Engineer: The target is the ATP synthase epsilon chain from Clostridia: MSKFHLTINTPTRKFFEDDVDSVVVKTYDGEIGILKGHEPIVIPVEVGPITIRNDDNVKRAYIAGGFMNVMGDIVEIFSDDALWPEEIDTRRAEEAKMRAEERMRAKKSQEEFIRARAALARAMARLEVAEKGQKAMR

The starting minibinder is: MDAEELEIILQYIEKFLGNILKAMEDDDDDGDDDNDDDALELYRKILRLYRKLRALFRRRRRQ

Predicted structure:
Amino acid sequence: MSKFHLTINTPTRKFFEDDVDSVVVKTYDGEIGILKGHEPIVIPVEVGPITIRNDDNVKRAYIAGGFMNVMGDIVEIFSDDALWPEEIDTRRAEEAKMRAEERMRAKKSQEEFIRARAALARAMARLEVAEKGQKAMR
Amino acid sequence: MDAEELEIILQYIEKFLGNILKAMEDDDDDGDDDNDDDALELYRKILRLYRKLRALFRRRRRQ
């Protein structure tokens, strides 16, 4: 099976580095899957889950959005934040969700609404990733 | 890739580069120098990508 080298970096850590079969990220048009030999491209990545397949091993993580540089045999993802399911504090994510929903209901300005919606998206993405990782906590 | 997407990516890269520099300053406060080498390597790699994309953006804006 053809593999490419995937790295995921935040400003503070090297979150992931390995040879993998595929990676799936969220874009504004939906999800995109990258395989070895994908045409060179740089794409914005939306906040959401990232799914990494290496043989029988499937890993899922949260990323806060960012960008992805695709160079055929090398794929690099850069994001301000990235978390494995076990790193997600679900209580804090639920609180962030509730605060964001309240901010959206306050309707103070269009700019504030957009920021609150982005905060809601981040909180919901973290909760989604943590929920599906619950069985792996053992 | 159109000019609007390229501009969004360039703005994110600029912010991301700044966040790397900030992270290196916090690391120095802890006195651990090994993390600075990794962060500097990341910074240089992304700066190289930034320069390539900025050149592409300028060509697209030349009309």

Analyst: None of these binders has been made or tested; all structures and binding effects are predictions.

Engineer: What would you expect I9->V, N19->Y and A23->V, all in helix 1, to do to binding?

Analyst: Weaken it greatly, the predictions say. In the starting design, our baseline, binder I9 rests on target V42, I43 and P44, while binder N19 hydrogen-bonds to target D80 and, like binder A23, touches target P11. The mutant has no reliable placement, so the cause is unclear.

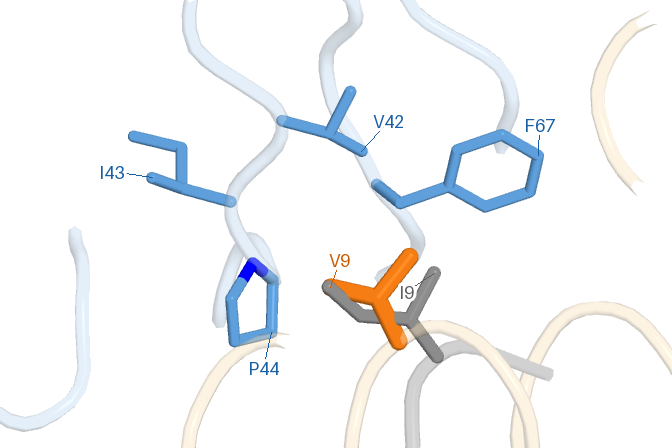
I9->V near target V42, I43, P44 and F67, with the old side chain gray, the new one orange and target residues blue. The close-ups each come from a single predicted structure, whose polar contacts are dashed; the text follows the consensus of the predictions, so the two can differ.

Engineer: True or false: I46->A, in helix 2, would outperform the baseline.

Analyst: False, they are predicted to tie. Alanine loses isoleucine's contact with target F78, while binder L49 gains one with target F67, perhaps compensating.

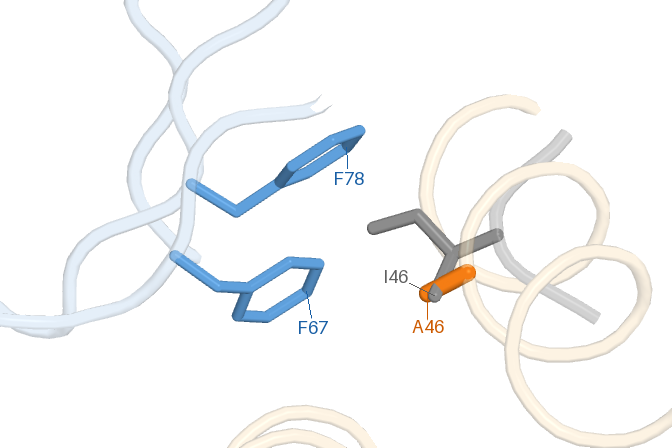
I46->A near target F67 and F78.

Engineer: What do I9->V, F16->L and I46->L do to affinity?

Analyst: Predicted affinity hardly moves. Binder V9 trades target I43 for F67, binder L16 trades target T10 for F67 and D80, and binder L46 keeps target F78 and adds F67. These hydrophobic swaps seem to keep the same greasy surface covered.

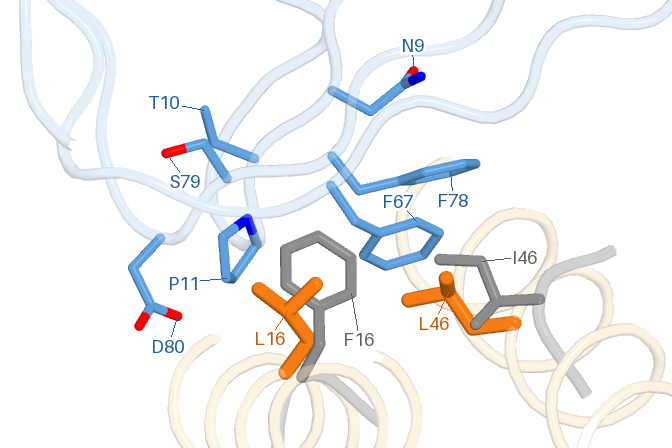
F16->L and I46->L near target P11, F67 and F78.

Engineer: Is complex formation favored or disfavored by I9->H, Y12->F and L53->E?

Analyst: Strongly disfavored in the prediction, with no dependable bound structure. Phenylalanine lacks the hydroxyl of binder Y12, which hydrogen-bonds to the backbone of target G65 and D80. The other mutations put polar groups where hydrophobic ones meet target V42. Any of these could hurt.

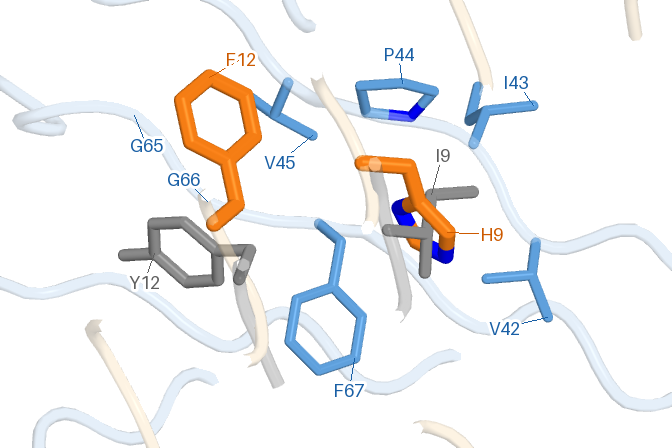
Y12->F and I9->H near target V42, P44, G65 and F67.

Engineer: I'm considering Y12->L, I13->P and N19->Q. Does that mutant bind better or worse than the baseline?

Analyst: Far worse, as modelled, and its position is uncertain. Binder Y12 and I13 normally lie against target F67. Proline may disrupt helix 1, but the hydrogen-bonding residues at 12 and 19 change too.

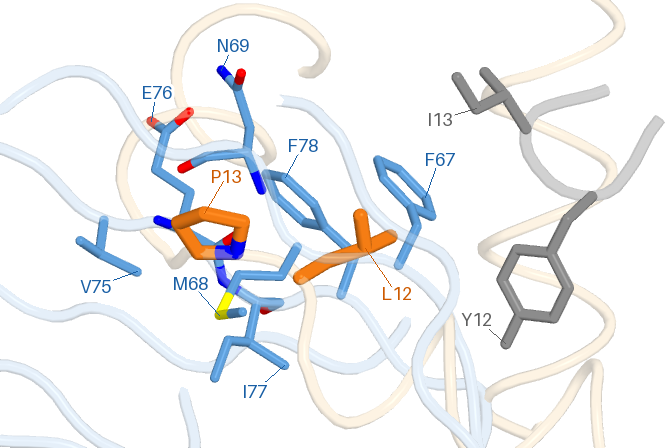
Y12->L and I13->P laid onto the earlier design's pose, with target F67, N69 and F78.

Engineer: Would I regret ordering Y12->K, N19->L and L49->I?

Analyst: No, predicted binding improves, and this becomes the baseline. Binder K12 gives up tyrosine's hydrogen bonds for one to the target V45 backbone, a salt bridge with target E46 and contact with target P44. Binder L19 touches target P11 and D80 without asparagine's hydrogen bond, and binder I49 stays against target N69. The new charge pair plausibly helps, though no mutation is isolated.

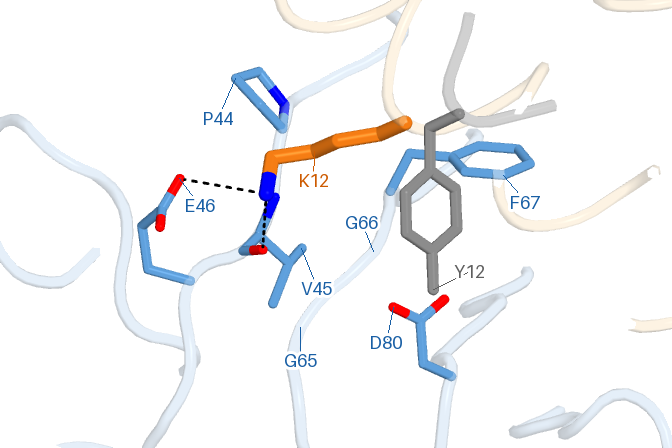
Y12->K near target P44, V45 and E46.

Engineer: What effect, if any, would you expect from M1->N, I8->L, K12->L and I20->V?

Analyst: Much weaker predicted binding. Binder L12 keeps target P44 but cannot form lysine's salt bridge or hydrogen bond, a likely cost. Binder N1 loses methionine's faint contacts, binder L8 sits more firmly on target P44, and binder V20 still reaches target P11.

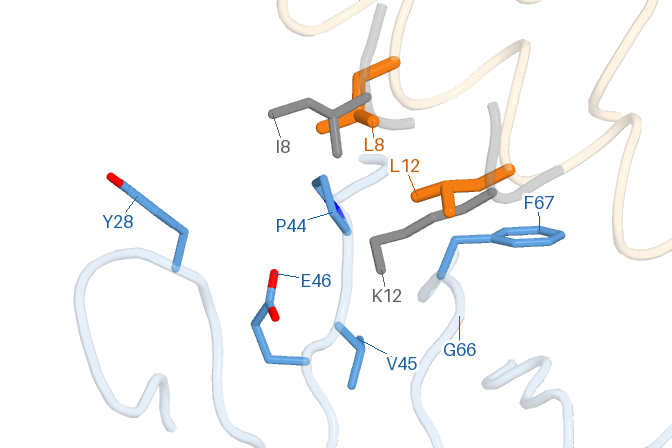
K12->L and I8->L near target Y28, P44 and E46.

Engineer: True or false: K12->H, F16->H, L19->V and L42->Y would beat the baseline.

Analyst: False, the mutant is predicted to fall far short, with no trustworthy placement. It replaces the lysine paired with target E46, and also binder F16, which covers target T10, P11, F67, F78 and S79. Polar histidine may suit that largely hydrophobic patch poorly, but four mutations obscure the cause.

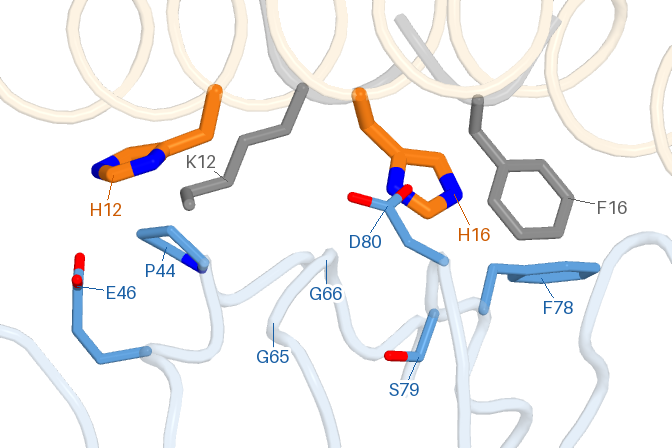
F16->H and K12->H near target E46, F78 and S79.

Engineer: How does affinity respond to K12->E, L42->F and L53->Y?

Analyst: Computed affinity drops sharply. In helix 2, binder F42 spreads from target F78 onto N9, T10 and P11, and binder Y53 adds a hydrogen bond to target N69. But the binder shifts, its I9 leaves target I43 and P44, and the salt bridge to target E46 disappears. Glutamate may be repelled there; the added contacts evidently don't compensate.

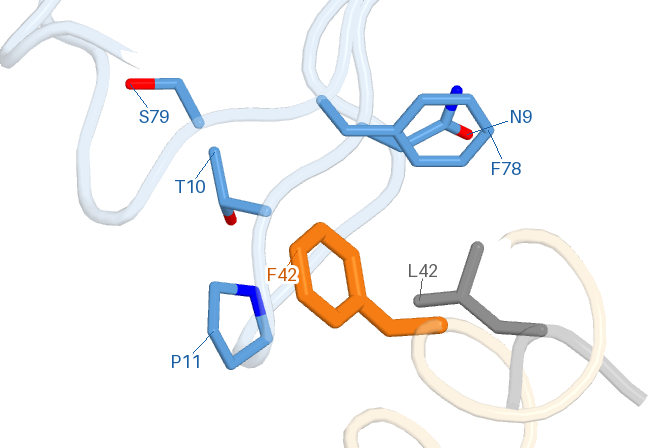
L42->F near target N9, T10, P11 and F78.

Engineer: Does I8->L alone favor or disfavor the complex?

Analyst: Neither, by prediction. Leucine firms up a glancing contact with target P44, while binder I9 loses target I43. This suggests I8->L is not behind the earlier drop in the mutant containing K12->L.

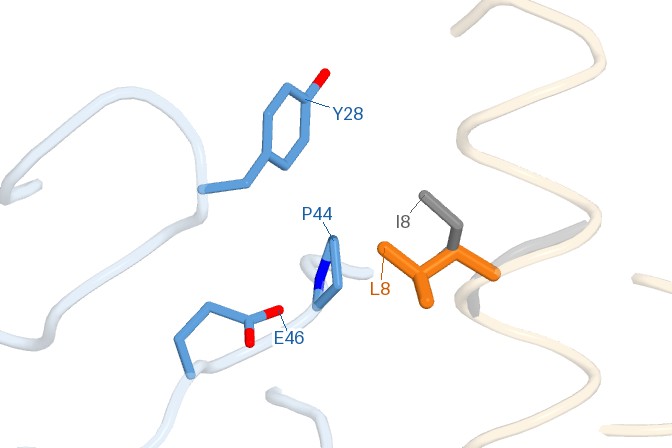
I8->L near target Y28, P44 and E46.

Engineer: Suppose I order D2->S, E5->L, I9->L and L53->V. Better or worse than the baseline?

Analyst: Better in predicted binding, so all four join the baseline. Binder position 5 moves from target P44 to Y28, whose ring should suit leucine. Binder L9 keeps target V42, I43 and P44 and adds F67. Binder V53 stays on target V42, and position 2 still has no lasting contact. Improved hydrophobic fit may explain the gain, even though binder K12 loses its hydrogen bond to target V45.

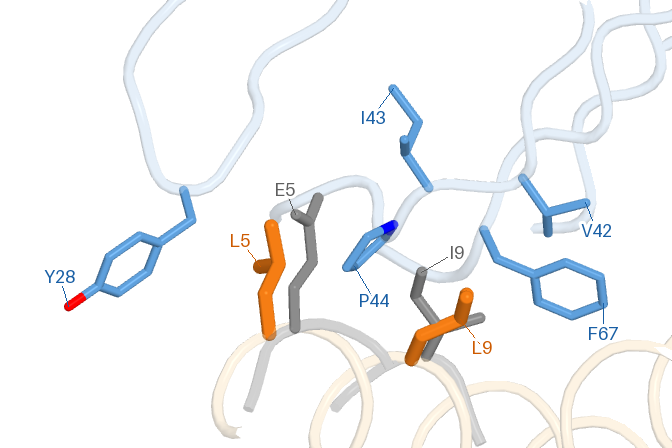
I9->L and E5->L near target Y28, V42, P44 and F67.

Engineer: Is L9->F something I'd regret, binding-wise?

Analyst: Probably; modelled binding gets much worse. Phenylalanine meets the same target residues as leucine, and binder M1 loses target I43. Those contacts hardly explain so large a drop; the ring may be too bulky for this site.

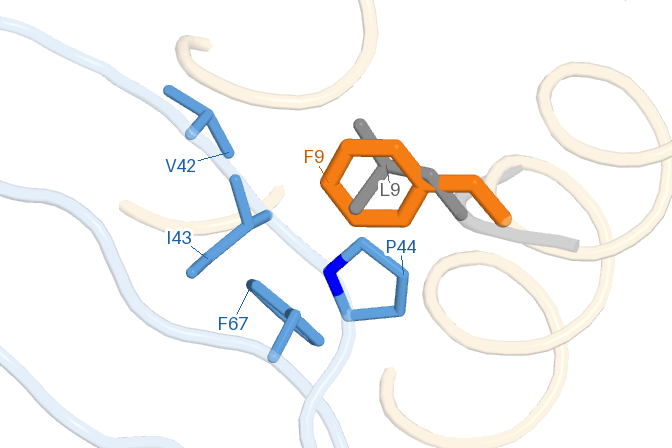
L9->F near target V42, I43, P44 and F67.

Engineer: What should I expect from I20->V, K22->R and R59->A?

Analyst: Essentially no change in predicted binding. Valine preserves isoleucine's contact with target P11, and binder positions 22 and 59 have no stable contact before or after.

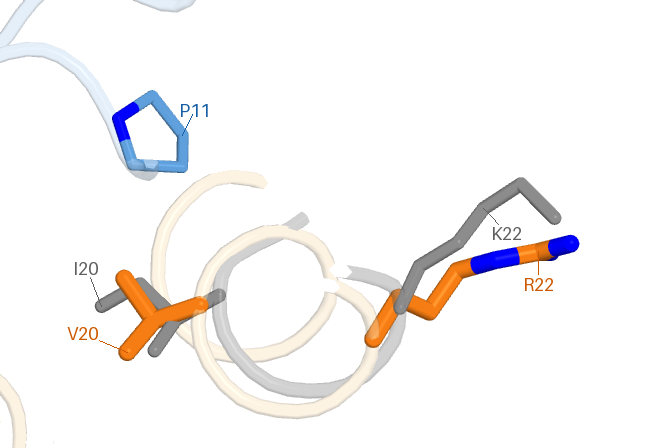
I20->V and K22->R with target P11.

Engineer: True or false: A3->I, early in helix 1, would outperform the baseline.

Analyst: True, according to the prediction, and it becomes the baseline. Neither alanine nor isoleucine consistently touches the target, so contacts don't explain the gain.

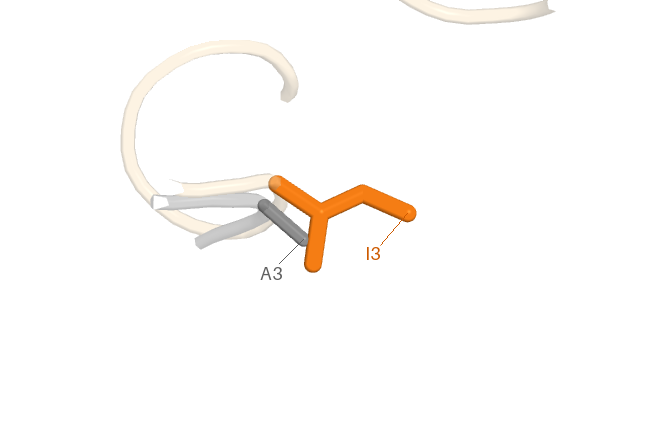
A3->I, with no target residue close enough to draw.

Engineer: What happens to affinity with L5->V, L9->Y, K15->M and A23->T?

Analyst: It is predicted to fall steeply, and no convincing bound arrangement emerges. Tyrosine puts a ring at binder position 9, echoing L9->F. However, methionine also cannot keep binder K15's salt bridge with target D80, and valine shortens the side chain resting on target Y28.

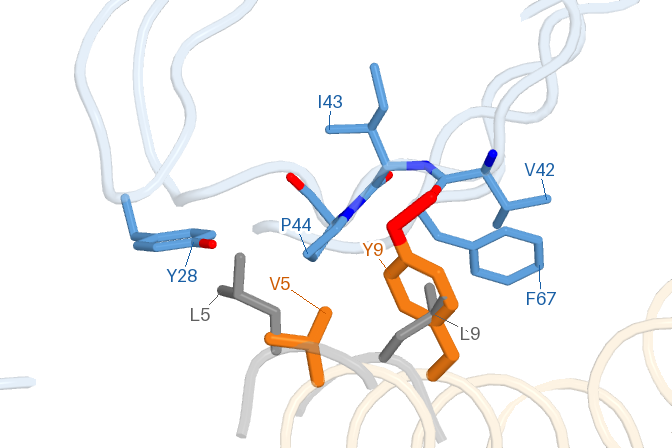
L9->Y and L5->V near target Y28, V42, P44 and F67.

Engineer: Is complex formation favored or disfavored by A23->E, in helix 1?

Analyst: Neither; the prediction is about the same. Alanine only grazes target P11 and T12, while the longer glutamate rests against both. Neither offers a positive charge to pair with, which may be why the closer contact adds nothing.

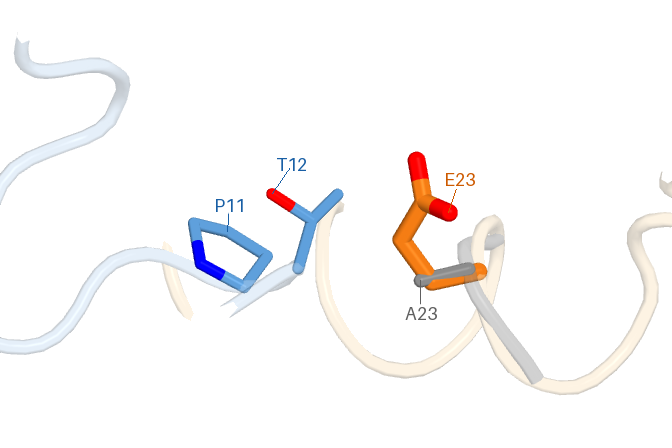
A23->E near target P11 and T12.

Engineer: I'm deciding whether to order M1->F, K12->H and A23->V. Does that mutant bind better or worse than the baseline?

Analyst: Worse, as computed. Binder F1, in the opening loop, extends from target I43 to I41 and V42, and binder V23 settles against target P11. But binder V53 leaves target V42, and binder H12 keeps target P44 and G66 without the salt bridge to target E46. That again points to lysine's charge, without isolating it.

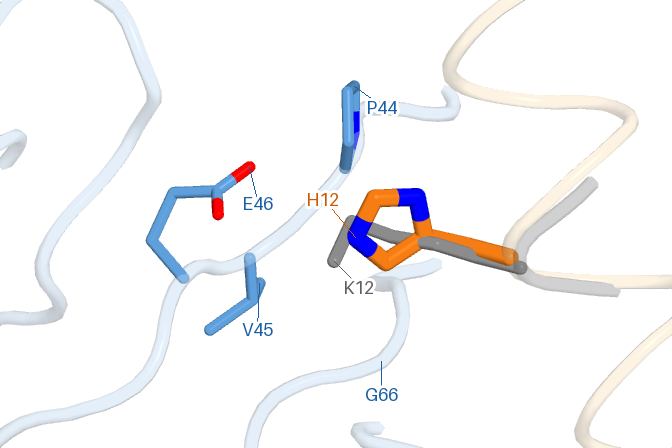
K12->H near target P44, V45, E46 and G66.

Engineer: Which design is best overall?

Analyst: The baseline carrying D2->S, A3->I, E5->L, I9->L, Y12->K, N19->L, L49->I and L53->V. It is predicted to bind far better than the start, with a confidently modelled interface. Its sequence is: MSIELLEILLQKIEKFLGLILKAMEDDDDDGDDDNDDDALELYRKILRIYRKVRALFRRRRRQ

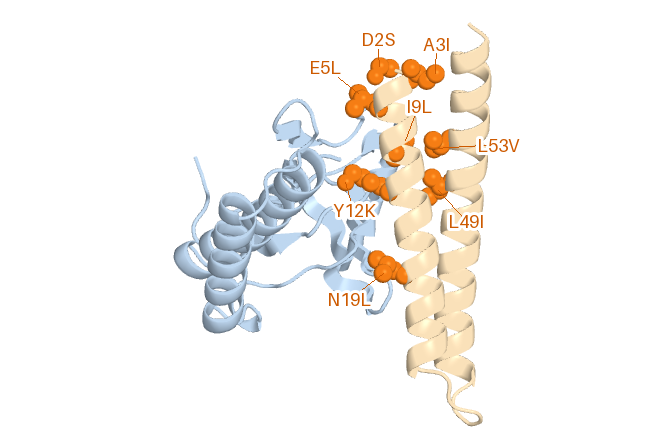
The whole final complex, with the target pale blue, the binder pale orange and side chains that differ from the start as orange spheres.

Engineer: What does this target want from a binder?

Analyst: The predictions favor a hydrophobic face supported by lysines. On helix 1, binder L9 covers target V42, I43, P44 and F67, and binder F16 spans target P11, F67 and F78. Around them, binder L5 meets target Y28, binder I13 meets target F67, and binder L19 and I20 meet target P11. On helix 2, aliphatic residues at 42, 46, 49 and 53 together cover target F78, F67 and V42. Binder K12, K15 and K45 pair with target E46, D80 and E76, respectively.

The clearest predicted preferences are an aliphatic side chain at binder position 9 and lysine at 12. Every mutant with a ring at 9 or a replacement for that lysine fares worse, though only L9->F is isolated. Positions 8, 20, 23 and 46 tolerate some change. More tentatively, the predictions argue against proline within helix 1 and polar groups at binder positions 16 and 53.